Substitutions in a minibinder against a LUD domain-containing protein

A phenylalanine on a β-strand marks the binding site of the target, a LUD domain-containing protein from Alteromonadales, with helices and loops supplying the surrounding surface. The starting design is a 64-residue minibinder. All structures and binding effects described here come from computation, and none is a laboratory measurement.

Target sequence: MSSRDQILQALGQITLPDQPLPVIDVEPNTEDLPGQYEASLAKVGGTLVRVTSLDEIQTYLNDRMEEGGQVMSLVEGLTGNRELNEQAHDLRDVDHTLVSAEFAVAENGAVFIKDTVTGHRVAPYITEHLAAVVKADAIYPTMHQAAPAIDLAPGSHGAFIAGPSKTADIEQALVIGAHGASSMTVFLLS

Starting binder sequence: NDSYYFMIIEIFPDDDDDIRITVVASGDDDDIISLLRSVYYLLYYIDRGGNRRVRFEFYYLSDQ

A model of the two together, with the target as the first chain:
Amino acid sequence: MSSRDQILQALGQITLPDQPLPVIDVEPNTEDLPGQYEASLAKVGGTLVRVTSLDEIQTYLNDRMEEGGQVMSLVEGLTGNRELNEQAHDLRDVDHTLVSAEFAVAENGAVFIKDTVTGHRVAPYITEHLAAVVKADAIYPTMHQAAPAIDLAPGSHGAFIAGPSKTADIEQALVIGAHGASSMTVFLLS
Amino acid sequence: NDSYYFMIIEIFPDDDDDIRITVVASGDDDDIISLLRSVYYLLYYIDRGGNRRVRFEFYYLSDQ
């Protein structure tokens, strides 16, 4: 039985209860959430960088621009050399995109981003290198603790992203019709 | 072996009780089972407020 078949079978067996769900009172390990997140992020092929100021992130962006990269910042206070315009088809030559994430999840290495905050639904998925900024105090230990923090307006888009996709094959799977980034860097701002 | 693990979970709420969720992932069977547990907990939480219609799609990118 293939991995795909196992997953589809398990999903077909999910029955949502008819009654209000109990609050799951899991005692998560909250010791060193940044360290837990770093380990999980590494497992999915991402890289954590700890910073204490936006200036340290600007240095990263400046280094990428000095290397000849096309850098788009969607984070207020951080500057790239590519400006966002309303025509998304010009994004195909952007090398690096920097976004803000609402929070991170220690157990799986995910960050949560939403288009109402980044200002661009598609950019995180079509540029070669994705970088995200998340505040060090916005790390949830598990998806159970993170789920109540999901705040999405109707018609908007939110996503959990754990690591780089490493392939273009996901283009037909994503609703927005774009392939994922080939690298992922998370700046943990304290 | 070129197996790797990643996850993208897209969430698109609309004006009614409908929510579209698409999961794209890659990895070994053990990675996928762990991902499924995380997705199950997310679906369980999203429905706690009485959401009745979750349109769910799952895409697994297998090794060649």

The binder's first strand pairs with the target strand bearing that phenylalanine, Phe160, and its helix lies against neighbouring helices and loops. Each variant is made from the current lead, initially the starting design, and compared with it.

(1) With Ile9→Gly in place, the binder is predicted to underperform the current lead by a wide margin. Ile9, in the first strand, hydrogen-bonds backbone to backbone with target Phe160 and packs against it. The variant has no reliable pose. Glycine offers no side chain for packing and favors strands poorly, either of which could undermine the pairing. Ile9 stays.

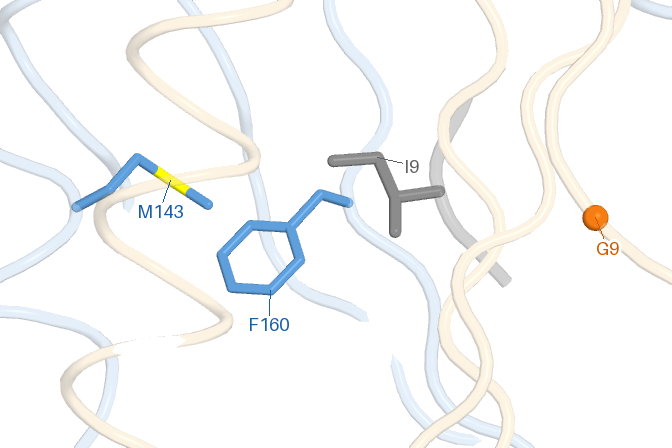
Ile9→Gly laid onto the earlier design's pose near target Met143 and Phe160, with the old side chain gray, the new one orange and target residues blue. The close-ups each come from a single predicted structure, whose polar contacts are dashed; the text follows the consensus of the predictions, so the two can differ.

(2) Tyr41→Asp gives a better binder in the prediction. This helix position trades contact with target Ile24 for packing against Met143 and His144, and binder Tyr44 also reaches His144. A smaller residue may let the helix settle closer, although the aspartate sits near the like charge of target Glu107 and binder Phe6 and Phe56 each lose a contact. The variant becomes the current lead.

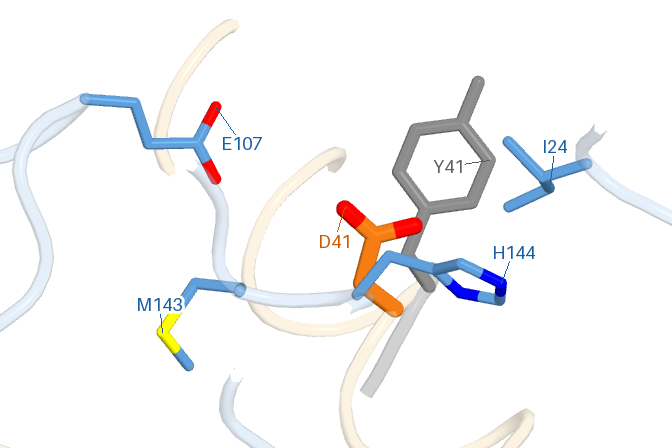
Tyr41→Asp with target Ile24, Glu107, Met143 and His144.

(3) The combination of Pro13→Lys, Leu35→Val and Leu61→Val is likely an improvement in predicted binding. At the end of the first strand, Lys13 keeps proline's contacts with target Leu152, Pro154 and Gly155 and adds hydrogen bonds to the backbones of Leu152 and Ser156. Unlike proline, lysine has a backbone NH, which may extend the pairing. Helix position 35 makes no steady contact either way, and loop position 61 lets go of target Asp169 and Ile170. All three substitutions carry forward, their separate effects unresolved.

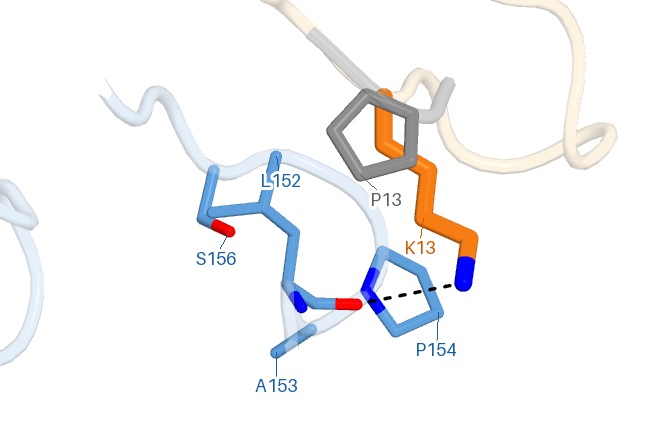
Pro13→Lys with target Leu152, Ala153, Pro154 and Ser156.

(4) Computed binding after Tyr4→Asp is essentially unchanged. Tyr4, in the binder's opening loop, rests on target Lys166, whereas the aspartate finds no lasting partner despite its complementary charge. This peripheral contact seems to contribute little. The current lead is retained.

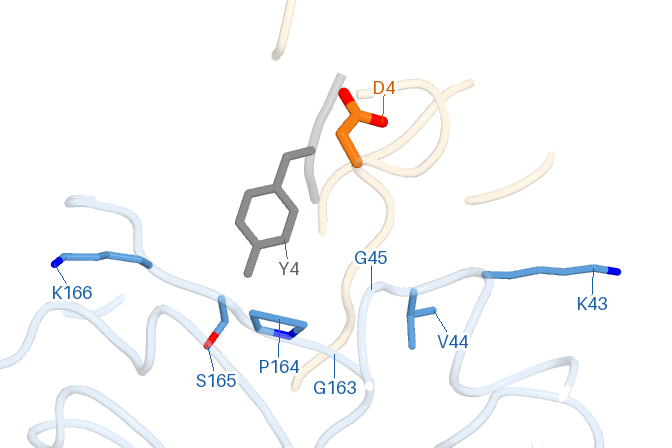
Tyr4→Asp with nearby target residues, including Val44, Pro164, Ser165 and Lys166.

(5) The Ile9→Gln variant is predicted to bind far less tightly than the current lead. Once again, no dependable pose replaces the one in which Ile9 pairs with target Phe160. Glutamine has ample bulk but is polar and unbranched at the β-carbon, suggesting that the position needs isoleucine's hydrophobicity or strand preference. The substitution is dropped.

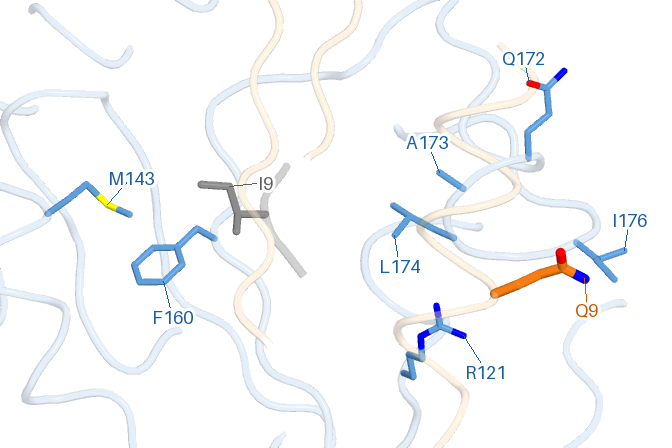
Ile9→Gln laid onto the earlier design's pose, with target residues including Met143, Phe160 and Leu174.

(6) With Glu10→Leu, Asp31→Gln and Leu42→Met in place, the binder appears in the model to underperform the current lead. Strand residue Glu10 forms a salt bridge with target Arg121 and a hydrogen bond with Tyr125. Leucine can make neither and only packs on Tyr125 and Leu174, while three other binder residues lose Leu174. In the helix, Met42 exchanges target Ala147 for Ile150, and position 31 stays clear of the target. The lost polar bonds are a plausible cause, though not an isolated one. None of the three is kept.

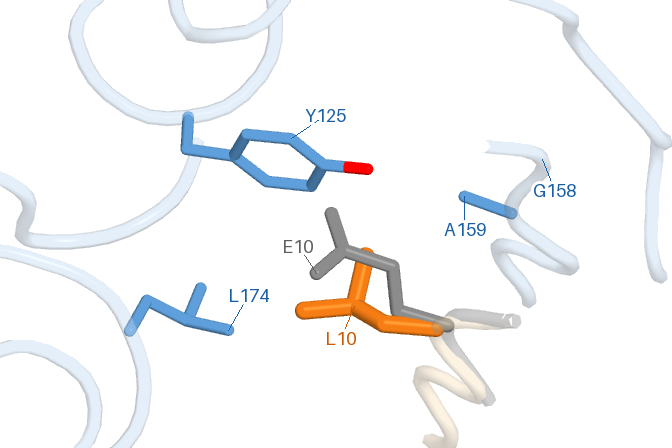
Glu10→Leu, with the old binder laid onto the new pose, beside target Tyr125, Gly158, Ala159 and Leu174.

(7) Asp15→Arg, Asp31→Tyr and Ile46→Phe together yield a better predicted binder. Loop residue Arg15 packs on target Gly155, which the aspartate only grazed. Two previously unengaged helix positions now reach the target: Tyr31 lies against Val44 and Phe46 brushes Ile150. Binder Tyr44 also gains target Ile24. Larger side chains may be filling out the interface margins, but none can be credited alone. This variant takes over as the current lead.

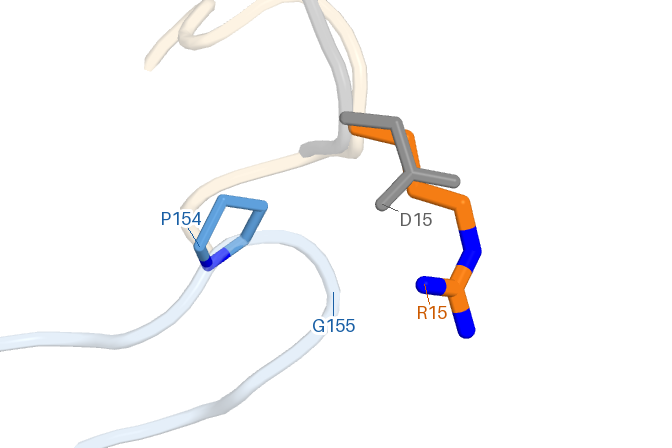
Asp15→Arg, with the old binder laid onto the new pose, beside target Pro154 and Gly155.

(8) The set Leu36→Phe, Tyr44→Asn and Tyr59→Ser is likely a wash for predicted binding. Helix residue Tyr44 spans target Leu21 through Ile24 and His144, of which asparagine keeps only Leu21. Phe36 holds target Ile7 and Leu11 but loses Leu8, and Ser59, in the third strand, scarcely reaches Ala173. The contacts do not explain why these losses are tolerated. The current lead stands.

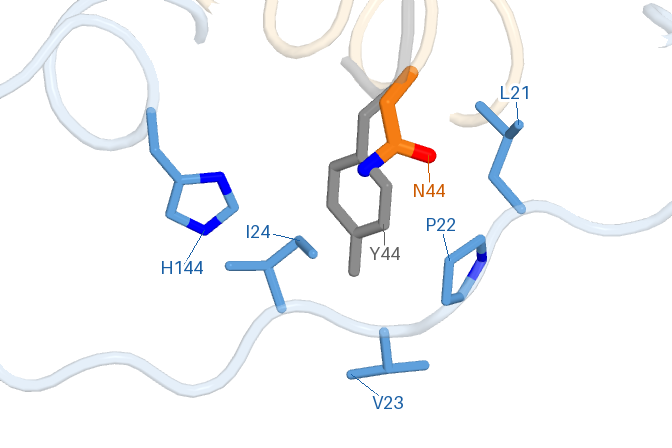
Tyr44→Asn with target Leu21, Pro22, Val23, Ile24 and His144.

(9) Modelled binding after Ser38→Asp is about the same. This helix position still packs on target Met143 and gains a hydrogen bond to Asn108. It also approaches the negative Glu107, while binder Asp41 no longer does. The new bond brings no evident net benefit, and Ser38 remains.

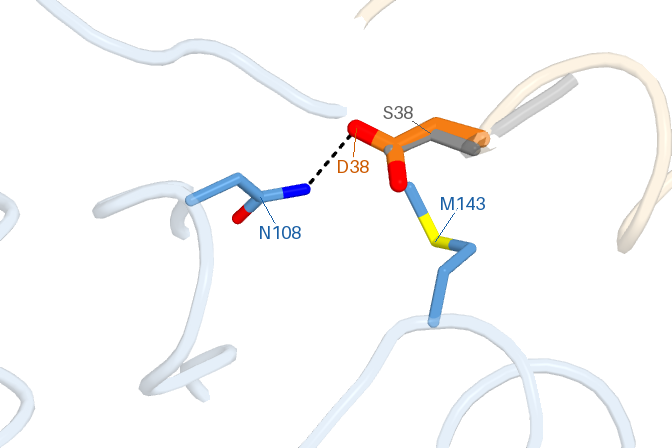
Ser38→Asp with target Asn108 and Met143.

(10) The Phe12→Leu, Ser38→Tyr variant is expected to bind about as tightly as the current lead. In the first strand, Leu12 keeps target His157 but gives up Gly155 and Ser156. Tyr38 adds target Glu107 and Asn108 to its Met143 contact, and binder Arg37 forms a salt bridge with Glu107. Gains and losses may cancel, or both positions may be permissive. Neither substitution is adopted.

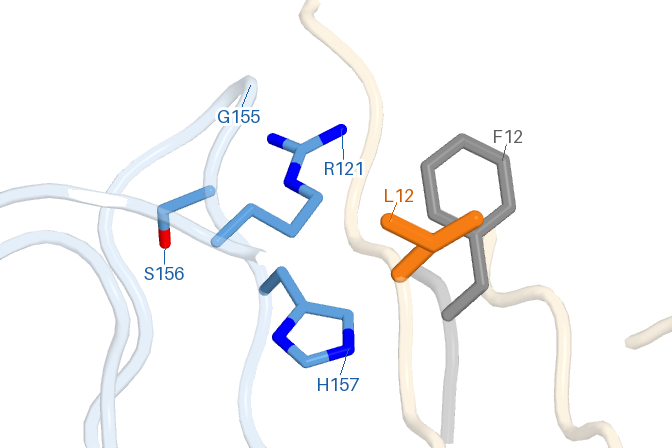
Phe12→Leu with target Arg121, Gly155, Ser156 and His157.

(11) With Tyr5→Arg and Gly49→Ile in place, the binder is predicted to outbind the current lead. Loop residue Arg5 packs on target Val44 as tyrosine did, position 49 has no steady contact before or after, and binder Phe6 gains target Ile170. These contacts explain little; replacing a flexible glycine might stabilize the binder's helix. Both substitutions enter the current lead.

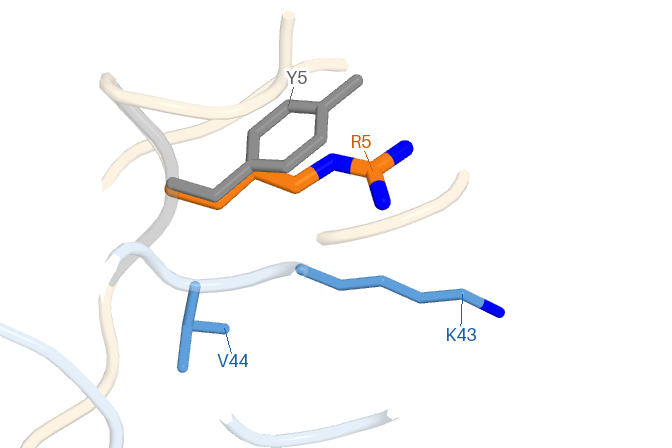
Tyr5→Arg with target Lys43 and Val44.

(12) Met7→Glu with Ile9→Arg gives a far worse binder by prediction. Both strand positions lose their backbone hydrogen bonds and packing, Met7 with target Ala162 and Ile9 with Phe160. The binder shifts, and its Phe6 leaves target Pro164, Ser165 and Ile170. Charged side chains probably suit this nonpolar stretch poorly. Given the earlier results at position 9, Arg9 alone might account for the drop. The pair is discarded.

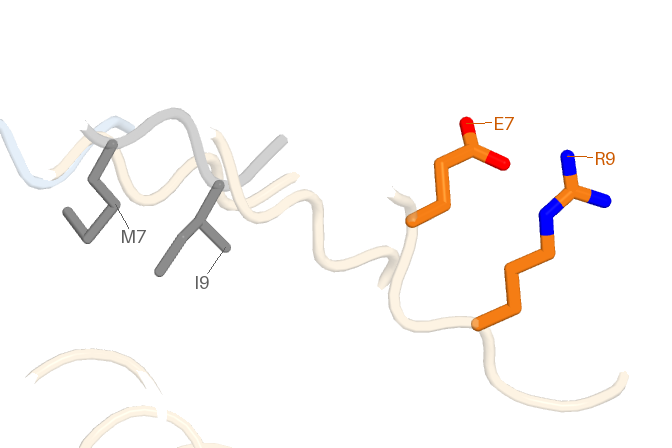
Met7→Glu and Ile9→Arg, with the old binder laid onto the new pose and no target residue close enough to draw.

(13) The pair Arg15→Phe and Tyr44→Ala is likely a large setback for predicted binding. The binder adopts a different pose, in which Phe15 loses the light contact with target Pro154 and Gly155, and Ala44 only skims Leu21 and Pro22. Because Asn44 was tolerated in variant 8, loss of the aromatic ring is an incomplete explanation. Alanine may be too small, or Phe15 may be responsible. The current lead is unchanged.

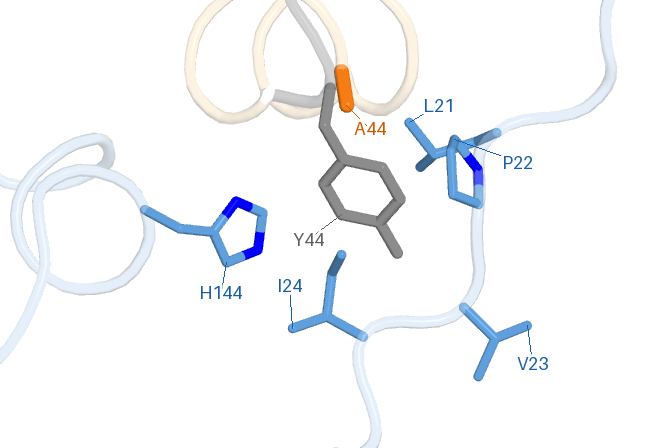
Tyr44→Ala with target Leu21, Pro22, Val23, Ile24 and His144.

(14) Predicted binding after Asp14→Trp, Phe58→Ser and Tyr59→Ser is reduced. Despite its size, Trp14 at the first strand's tip only grazes target Pro154 and Gly155, as aspartate did. The third-strand serines lose target Leu11 and Ala173, respectively. Since Ser59 also appeared in the neutral variant 8, the lost packing of Phe58 is a reasonable but unproven cause. None is retained.

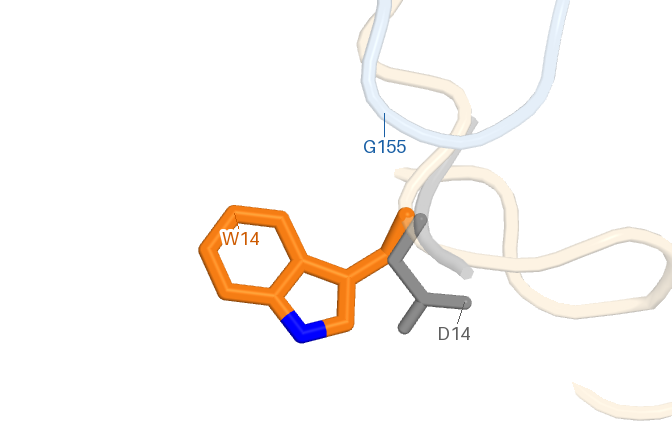
Asp14→Trp with target Gly155.

(15) The Lys13→Ala, Tyr45→Arg variant is computed to bind less tightly than the current lead. Ala13 preserves the backbone pairing with target Gly155 and Ser156 but loses the Leu152 hydrogen bond and Pro154 packing, hinting that lysine's side chain matters too. In the helix, Arg45 still touches target Ala147 and Pro148, though its charge may suit them poorly. Binder Phe6 also loses target Ile170. Both substitutions are set aside.

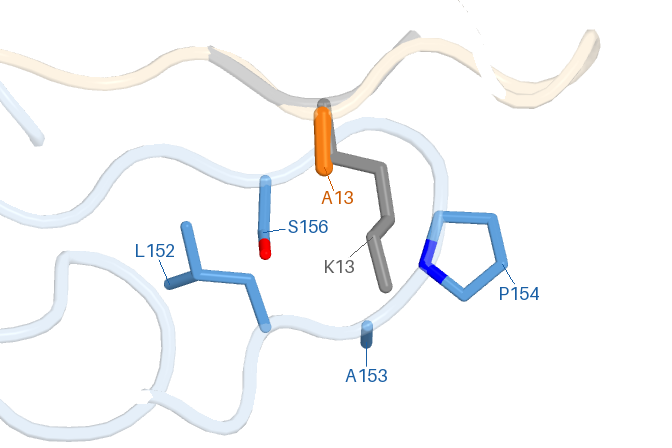
Lys13→Ala with target Leu152, Ala153, Pro154 and Ser156.

The best design is variant 11, which accumulates the substitutions of variants 2, 3, 7 and 11. It is predicted to bind far better than the starting design, with a confidently modelled interface.

Final binder sequence: NDSYRFMIIEIFKDRDDDIRITVVASGDDDYIISVLRSVYDLLYYFDRIGNRRVRFEFYYVSDQ

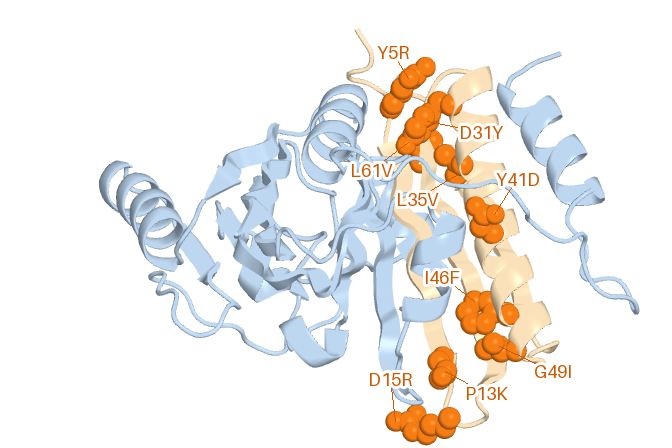
The final complex, with the target pale blue, the binder pale orange and side chains that differ from the start as orange spheres.

Against this target, the predictions favor a binder strand paired with target Gly155 through Ala162. Its clearest requirement is a hydrophobic, strand-forming residue at position 9, isoleucine here, against target Phe160. Less directly, they support nonpolar Met7 on target Ala162, acidic Glu10 facing Arg121 and Tyr125, and long Lys13 reaching the Leu152 backbone. On the binder's helix, aspartate is preferred to tyrosine at position 41, beside target Met143 and His144. Bulky Tyr31, Tyr44, Tyr45 and third-strand Phe58 cover largely nonpolar patches, though none is tested alone, while positions 4 and 38 appear tolerant. The predictions argue most strongly against glycine, polar or charged residues at position 9, and against combining Phe15 with Ala44.